# Reading a Minibinder's Interface with a MoaF-like Protein

The surface our binder covers is a stretch of β-strands rich in aromatic residues and methionines, bordered by loops bearing charged and polar side chains. It belongs to a MoaF-like domain-containing protein from Pseudomonadota. The binder, a helical protein of 82 residues, lays its fourth helix across the strands, while its first two helices meet the loops. Every structure and outcome here is a computational prediction, not an assay result.

Target sequence: MNQIDLFPYAGRSFVVNYGGDLVFRNTYADDGTTVTAEFLQGPQKGARMTVPFKWTALEGGFHLLSWQEKDKSTVVHCDNFEAKTTRSFYTMMDGSFYVMSGTISE

Starting binder: MNFNFDPEEIREFLKEIIKEGIEKGLSEEEVLKIVSDIAEEYLKELRKMSPEDEEEEDKTGDLALPFMHAEIRVKHEYKEAQ

In silico complex, binder last:
């Protein structure tokens, strides 16, 4: 018998800060299936994007979250909500690849 | 003047702007300022085209990706140069 796990942080919001204007409020839906990112800084402040995401728990309190943006860019987060850290891996459709480190707060 | 709201064309335009700024020796802050100013102009134009009964939030979010990608690209290019 298999049980579908609920994302442990479903229904919560966190601020992810990569520096500069790359500061977002990520809100995880109550059913744990979508994330909404809102720009908190810069000219795009207030813009929001909602996508479905997949996740898995790792040891040490880390979680891998992954999703595709509307344009199919791929994002993988290695997040520790208790340690308040993120490392994000971003692949763009032109093949550009970036690794970004940031902090997580409430 | 006609704005092109195709996200892919916006991405390519911004990549050229960043490349030109780097080639001219502009600082990271100067290039980010240029990108931010372009983003403000696009958002102003998008709001003019969106009737109040449309889902402006979704369209604004759709256009946010090219500008977010540009900001990430600038930070990466200048970080690599240090």
């Amino acid at each position: 018998m298999n049980q579908i796990d609920l994302f442990p942080y479903a229904g919560r919001s966190f601020v992810v800060n990569y520096g500069g204007d790359l500061v977002f409020r990520n809100t995880y839906a109550d059913d744990g299936t979508t994330v909404t990112a809102e720009f908190l800084q810069g000219p795009q402040k207030g813009a929001r994007m909602t996508v479905p995401f997949k996740w898995t728990a790792l040891e040490g309190g880390f979680h891998l979250l992954s999703w595709q943006e509307k344009d199919k860019s791929t994002v993988v987060h290695c997040d520790n909500f208790e340690a308040k850290t993120t490392r994000s891996f971003y692949t763009m459709m032109d093949g550009s690849f970036y690794v970004m480190s940031g902090t997580i707060s409430e | 003047m006609n704005f092109n709201f195709d996200p892919e064309e916006i991405r390519e335009f911004l990549k050229e702007i960043i490349k030109e700024g780097i080639e001219k020796g502009l600082s990271e802050e100067e290039v980010l300022k240029i990108v931010s100013d372009i983003a403000e102009e696009y958002l102003k134009e998008l709001r003019k085209m969106s009737p109040e009964d449309e889902e402006e939030e979704d369209k604004t979010g759709d256009l946010a990706l090219p500008f977010m990608h540009a900001e990430i690209r600038v930070k990466h290019e200048y970080k690599e140069a240090q």

We compare each design with the reference, meaning the best design so far, beginning with the starting binder. Mutations are always in the binder.

## Helix 4 and its flanks

Design 1 makes A64N, at a helix 4 alanine that rests against the target's Phe39 and Gln44. Is A64N an upgrade?

Prediction: No, a large downgrade. The binder can no longer be placed confidently on the target. The likely reading is that a larger, polar side chain fits poorly beside the aromatic ring.

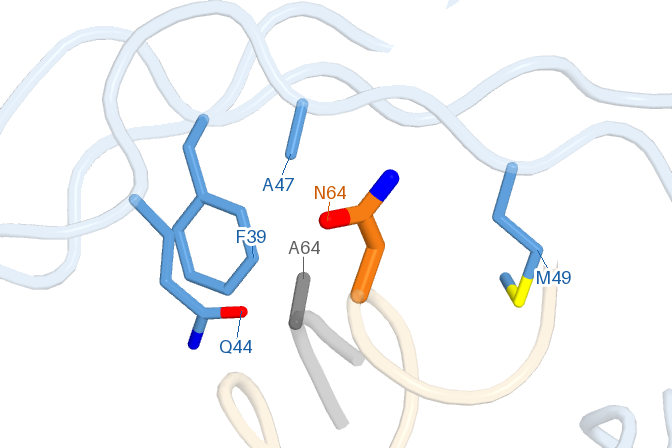
A64N beside target Phe39 and Gln44, with the old side chain gray, the new one orange and target residues blue. Throughout, dashed lines are the polar contacts of just the one model drawn; the description keeps to bonds found in a majority of the models.

Design 2 makes F67T, where the phenylalanine only grazes target Gln44. Is this variant a stronger or weaker binder than the reference?

Prediction: Weaker, with no reliable bound arrangement. So light a contact hardly explains the loss. Perhaps the ring supports the binder's own fold, or β-branched threonine suits the helix poorly.

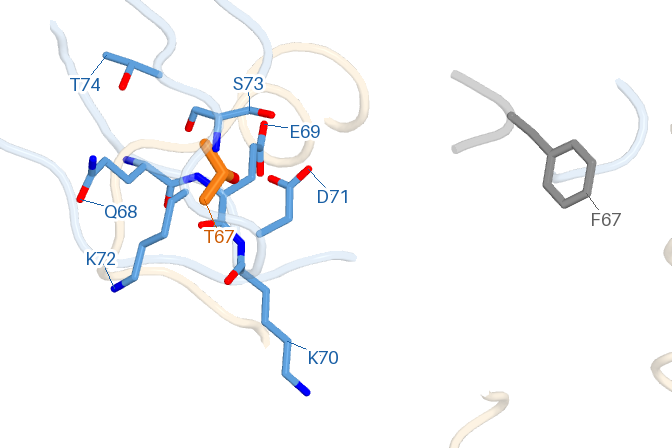
F67T, superimposed on the reference pose, with target residues Gln68 through Thr74.

Design 3 combines L43F, R73F and H76N. Binder Leu43 touches target Gln44, and binder His76 touches target Tyr98. Binder Arg73 forms a salt bridge with the target's Asp94 and hydrogen bonds with its Ser96 and Tyr98. Does binding get worse or better?

Prediction: Most likely neither. The new Phe73 and Asn76 both lie against target Tyr98, and position 43 keeps its partner. Binder Lys15 gains a hydrogen bond to target Ser96, which, with the aromatic contact, may offset the lost arginine interactions.

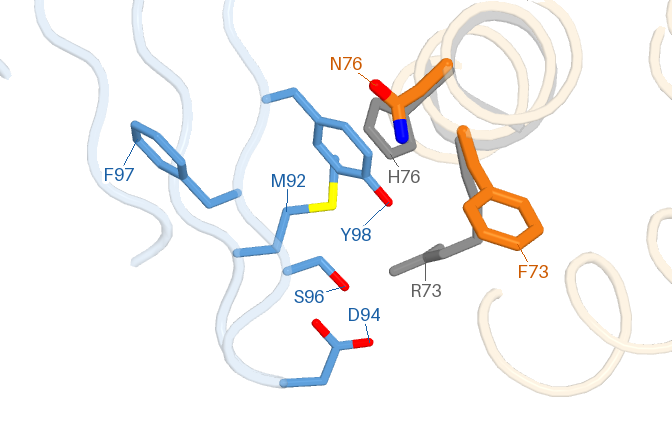
R73F and H76N near target Asp94, Ser96 and Tyr98.

Design 4 brings S36H, A39Y and H69V. Binder Ser36 and Ala39 meet target Pro43, while binder His69 hydrogen-bonds to target Tyr90 and touches target Met92. Is this trio an upgrade?

Prediction: No, more of a sidegrade. Both helix 2 replacements keep the proline contact, and the tyrosine also reaches target Gln44. The valine retains only the methionine contact, so the histidine's hydrogen bond seems dispensable, at least in this company.

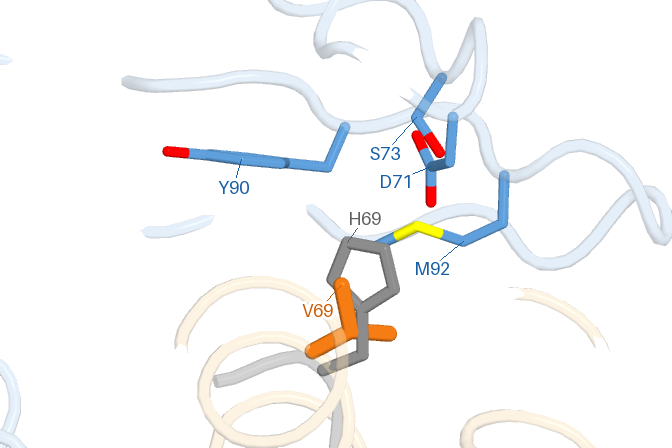
H69V near target Tyr90 and Met92.

Design 5 joins G61L, D62Y and A64N. Binder Gly61 skims target Arg48 and Met49, binder Asp62 pairs with target Lys70, and binder Ala64 sits against target Phe39 and Gln44. Is the variant stronger or weaker than the reference?

Prediction: Much weaker, and no convincing complex emerges. A64N was harmful alone and could account for this, so we learn little about its companions.

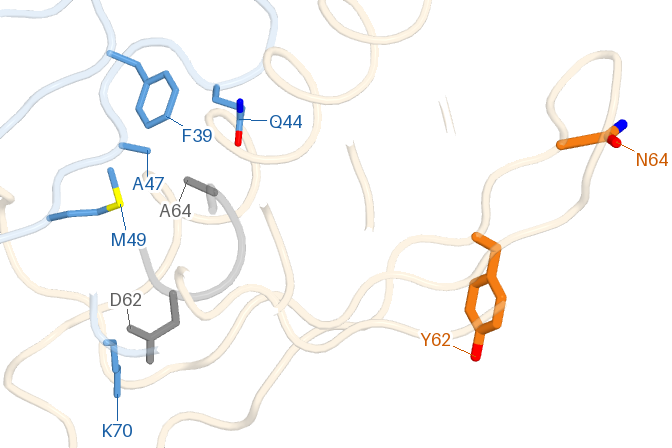
A64N and D62Y, overlaid on the reference pose, with target Phe39, Gln44 and Lys70.

Design 6 carries L65N, H69M and H76F. Binder Leu65 nestles among target Met49, Glu69 and Asp71, and the two histidines cover target Tyr90, Met92 and Tyr98. Can you tell me whether binding gets worse or better?

Prediction: Worse, most likely. The binder's placement becomes uncertain. Losing a hydrophobic leucine in the middle of the interface is a plausible cause, but no design isolates it.

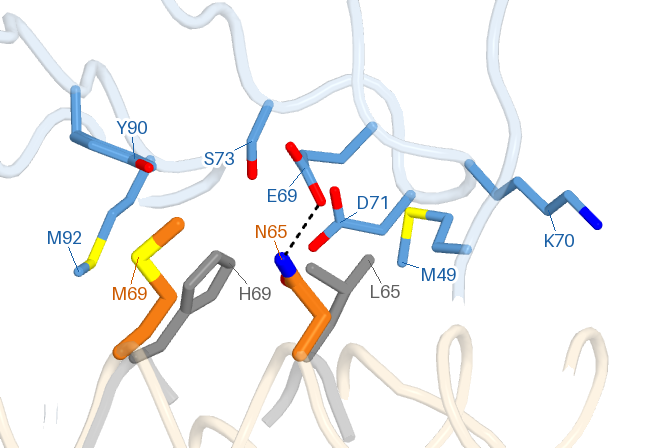
H69M and L65N with target Met49, Glu69, Tyr90 and Met92.

Design 7 makes R11K, G61A and I72M. Binder Arg11 forms a salt bridge with target Asp71, and binder Gly61 skims target Arg48 and Met49. Binder Ile72 sits among target Leu22, Met92, Tyr98 and Met100. Is this an upgrade?

Prediction: No, a sidegrade. The lysine keeps the salt bridge, and the alanine makes only faint contact. The new Met72 lies against target Tyr90, Tyr98 and Met100, suggesting that this patch accepts more than one hydrophobic shape.

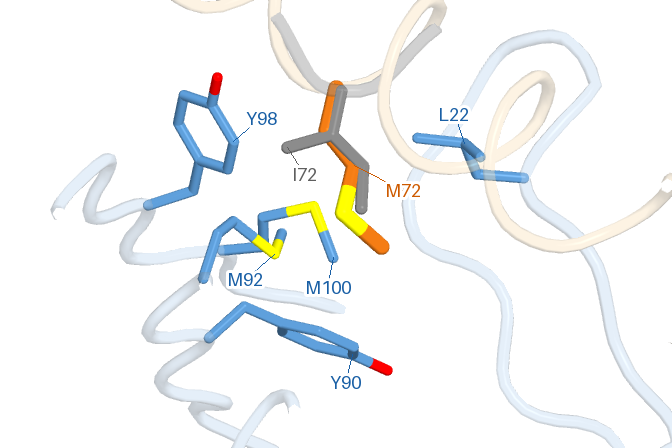
I72M among target Leu22, Tyr90, Met92, Tyr98 and Met100.

Design 8 makes F67N, again replacing the ring that brushes target Gln44. Is this binder stronger or weaker than the reference?

Prediction: Much weaker, without a trustworthy pose. Two smaller, polar replacements now fare badly here. That suggests a need for hydrophobic bulk or helix support, though the contacts cannot settle which.

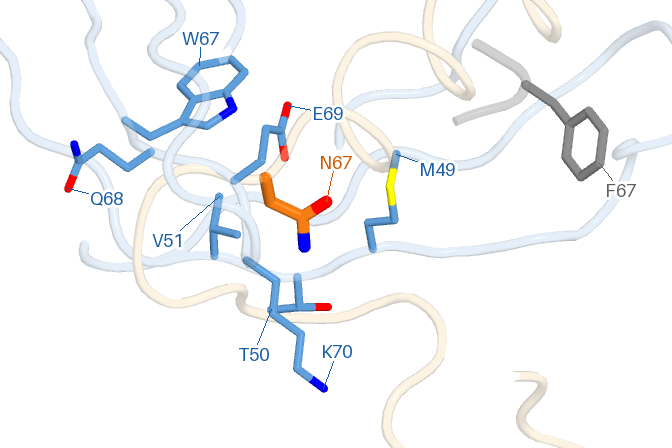
F67N, superimposed on the reference pose, with target Met49, Trp67 and Glu69.

Design 9 makes R11K alone, at helix 1's salt bridge to target Asp71. Does binding get worse or better?

Prediction: Most likely neither. Lysine lies against the aspartate and preserves the bridge, so either positive side chain appears to serve. The starting binder is still our reference.

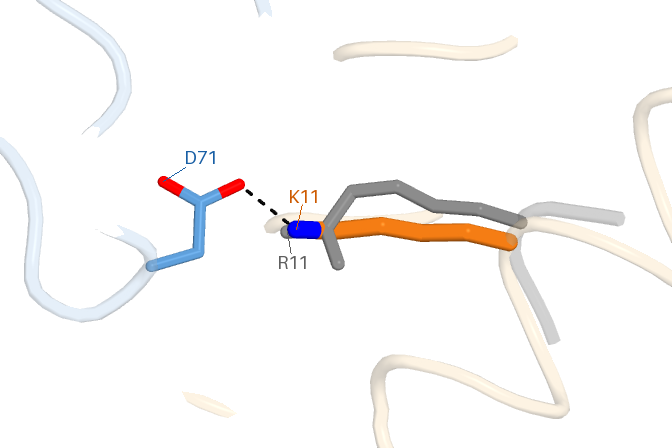
R11K beside target Asp71.

## Along helix 4 and the bordering loops

Design 10 makes T60R, where the threonine scarcely reaches target Ala47. Is T60R an upgrade?

Prediction: Yes, an upgrade. The arginine rests on target Ala47 and hydrogen-bonds to the backbone of target Gln44 and Lys45. Its length probably brings donors to a loop that threonine cannot reach. Elsewhere, binder Lys75 trades contact with target Leu22 for a hydrogen bond to the backbone of target Tyr18. T60R carries forward in the new reference.

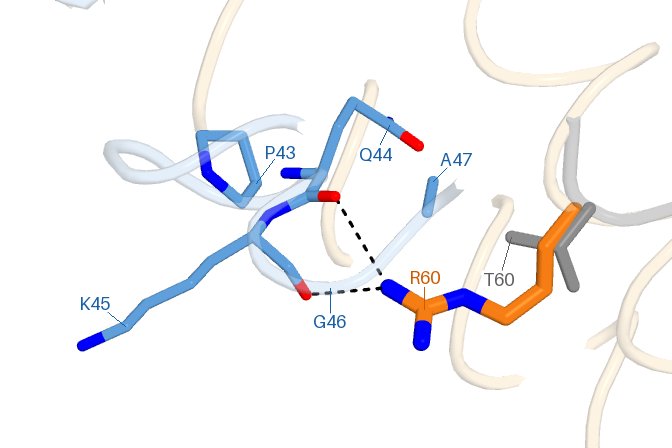
T60R beside target Gln44, Lys45 and Ala47.

Design 11 adds A39E, H69Y and K75L. Binder Ala39 touches target Pro43, binder His69 engages target Tyr90 and Met92, and binder Lys75 holds the backbone bond just described. Is the variant stronger or weaker than the reference?

Prediction: Weaker. The glutamate keeps the proline contact, the tyrosine bonds to target Ser73 instead of Tyr90, and the leucine exchanges the backbone bond for contact with target Leu22. Binder Met68 also loses target Tyr90. The bulkier tyrosine may disturb the centre, but we cannot single it out.

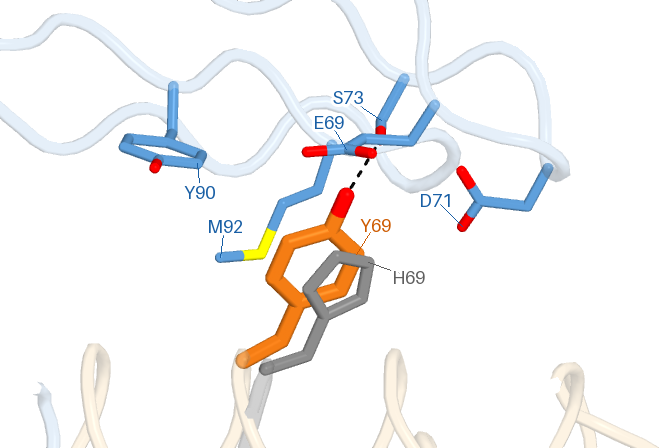
H69Y near target Ser73, Tyr90 and Met92.

Design 12 combines R60V, I72K and H76N. Binder Arg60 grips the target loop, and binder Ile72 occupies the hydrophobic patch. Binder His76 touches target Tyr98 and bonds to the backbone of target Val99. Can you tell me whether binding gets worse or better?

Prediction: Far worse, most likely. The binder adopts a different pose, in which none of the new residues holds a lasting contact. A charge in the hydrophobic patch and the loss of the loop bonds could both contribute.

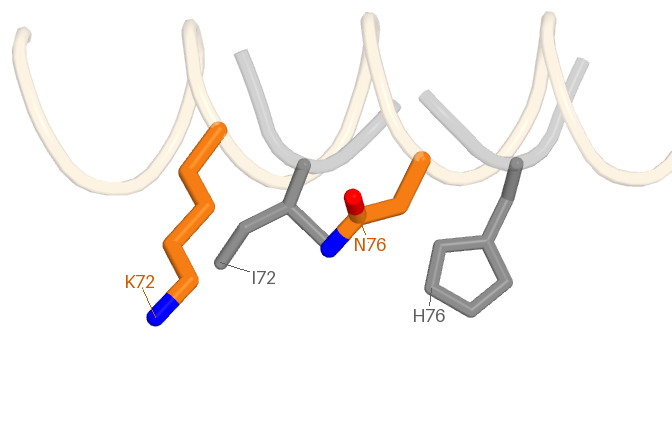
I72K and H76N, with the reference binder overlaid on the variant's pose and no target residue near enough to draw.

Design 13 brings E40D, G61A and K75R. Binder Glu40 touches target Pro43, binder Gly61 skims target Arg48 and Met49, and binder Lys75 bonds to the backbone of target Tyr18. Is this set an upgrade?

Prediction: Yes, a large upgrade. The aspartate keeps the proline contact, the alanine settles against target Met49, and the arginine only brushes target Gly19 through Leu22. Binder Glu57 gains close contact with target Arg48 and a bond to the backbone of target Thr50. Alanine may steady the helix and fill a gap, yet design 7 contained G61A without benefit, so no single mutation earns the credit. All three join the reference.

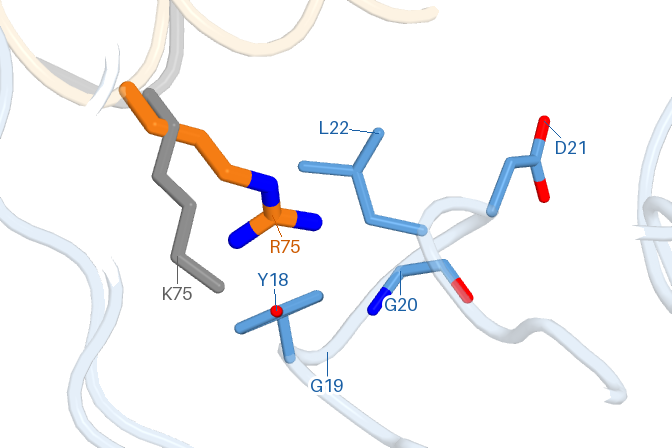
K75R near target Tyr18 through Leu22.

Design 14 makes D62L, at the aspartate that forms a salt bridge with target Lys70. Is this variant stronger or weaker than the reference?

Prediction: Much weaker. Leucine touches target Lys70 and Asp71 but cannot pair with either charge, and binder Glu57 loses its hydrogen bonds to target Thr50. This loop appears to need a complementary charge as well as contact.

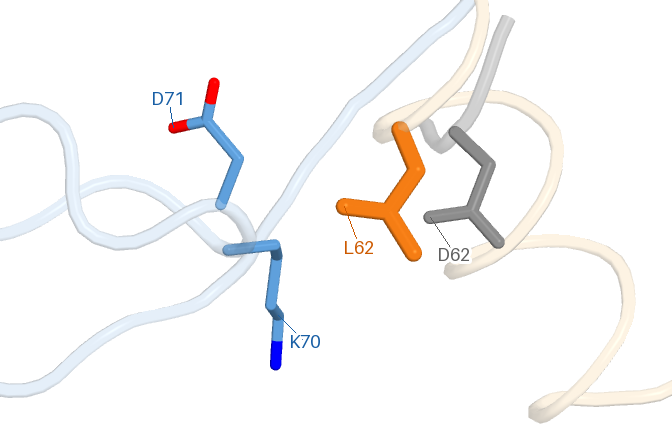
D62L beside target Lys70 and Asp71.

## The strand surface and its rim

Design 15 makes I72M alone, where the isoleucine contacts target Leu22, Met92, Tyr98 and Met100. Does binding get worse or better?

Prediction: Most likely neither. Methionine again gives up the first two partners and picks up target Tyr90. One set of hydrophobic contacts seems to substitute for another.

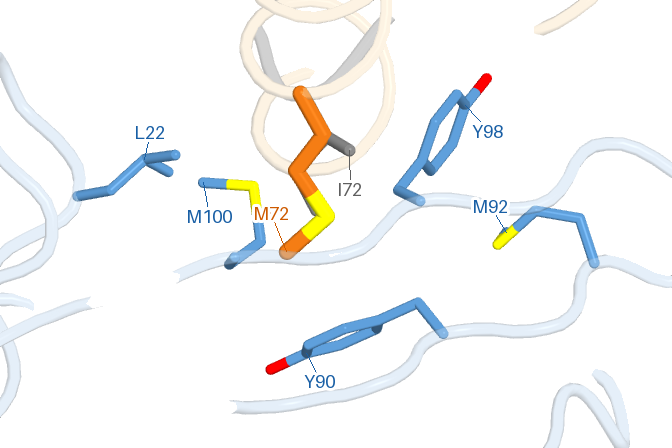
I72M with target Leu22, Tyr90, Met92, Tyr98 and Met100.

Design 16 joins E52S, D62L and I72M. Binder Glu52, in helix 3, has no persistent target contact. Binder Asp62 pairs with target Lys70, and binder Ile72 fills the hydrophobic patch. Is this an upgrade?

Prediction: No, a downgrade. The serine finds no steady partner, while the leucine and methionine repeat their contacts from designs 14 and 15. Those single mutations point to the lost salt bridge as the likely cost. The contacts do not clearly explain why the drop is smaller here.

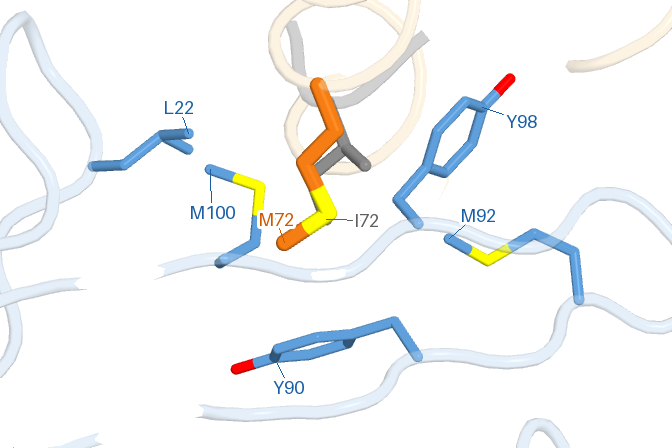
I72M in this combination, near target Tyr90, Tyr98 and Met100.

Design 17 makes A39G, removing a helix 2 methyl group that touches target Pro43. Is the variant stronger or weaker than the reference?

Prediction: Neither, about on par with it. Glycine only grazes target Pro43 and Gln44. Since design 4 accommodated tyrosine here, this rim contact probably contributes little.

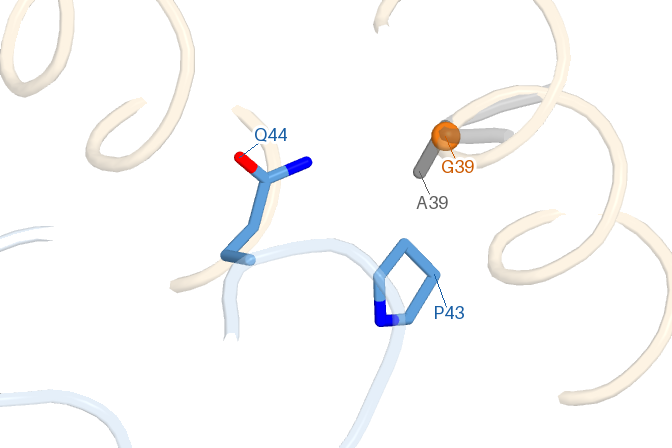
A39G beside target Pro43 and Gln44.

Design 18 makes M68A, where the methionine reaches the rings of target Phe24, Phe39 and Tyr90. Can you tell me whether binding gets worse or better?

Prediction: Worse, most likely. Alanine reaches only target Phe39, and binder His69 also loses its hold on target Tyr90. The long, flexible methionine probably fills an aromatic hollow that a methyl group leaves partly empty.

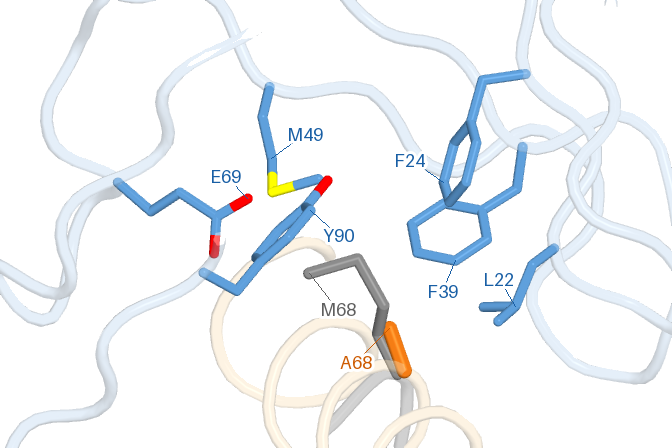
M68A among target Phe24, Phe39 and Tyr90.

Design 19 makes R73N. The arginine pairs with target Asp94, hydrogen-bonds to target Ser96 and Tyr98, and lies against that tyrosine. Is R73N an upgrade?

Prediction: No, a downgrade. Asparagine keeps only a glancing contact with target Tyr98. Phenylalanine was tolerated here among the mutations of design 3, so reaching the tyrosine may matter as much as charge.

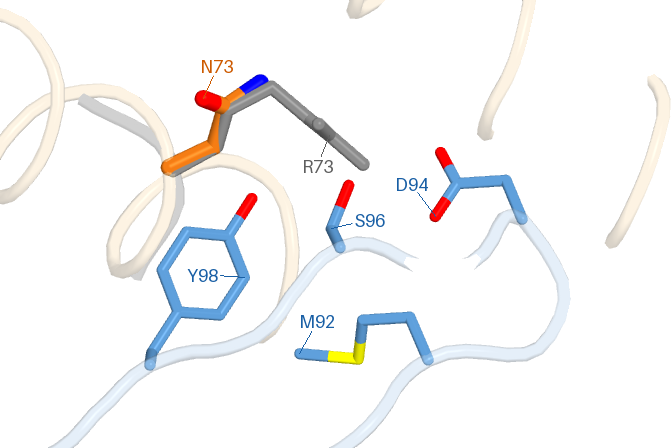
R73N near target Asp94, Ser96 and Tyr98.

## The whole interface

The best design overall is design 13, carrying E40D, T60R, G61A and K75R. It is predicted to bind far better than the starting binder, with a confidently modelled interface.

Final binder: MNFNFDPEEIREFLKEIIKEGIEKGLSEEEVLKIVSDIADEYLKELRKMSPEDEEEEDKRADLALPFMHAEIRVRHEYKEAQ

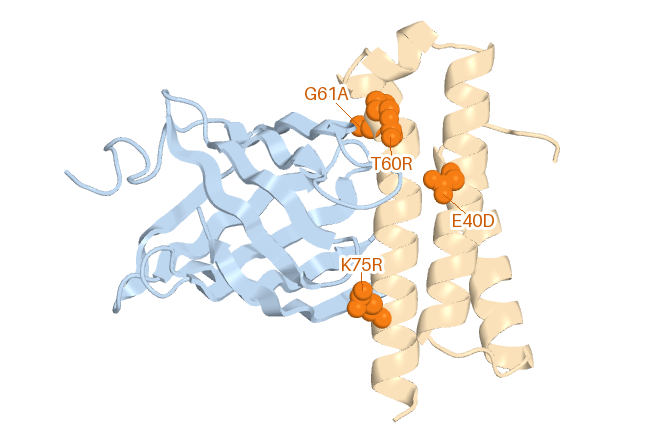
The final complex, with the target pale blue, the binder pale orange and side chains that differ from the start as orange spheres.

So what does this target want? The predictions favor a helix that presents a hydrophobic face to the strands. On the binder, that means a small alanine at 64, a long methionine at 68, isoleucine or methionine at 72, and probably leucine at 65. They also favor keeping Phe67, despite its modest target contact.

Around that core, they favor well-matched polar partners: aspartate at binder position 62 for target Lys70, arginine at 60 for the loop around target Gln44, and a side chain at 73 large enough to lie against target Tyr98. Binder Asp40, Ala61 and Arg75 are favored as a set. Position 11 accepts arginine or lysine, and position 39 seems permissive.

The changes to avoid, by these predictions, are asparagine at 64 or 73, small polar residues at 67, trimming 68 to alanine, replacing the acid at 62 with leucine, and probably placing polar or charged groups at 65 and 72.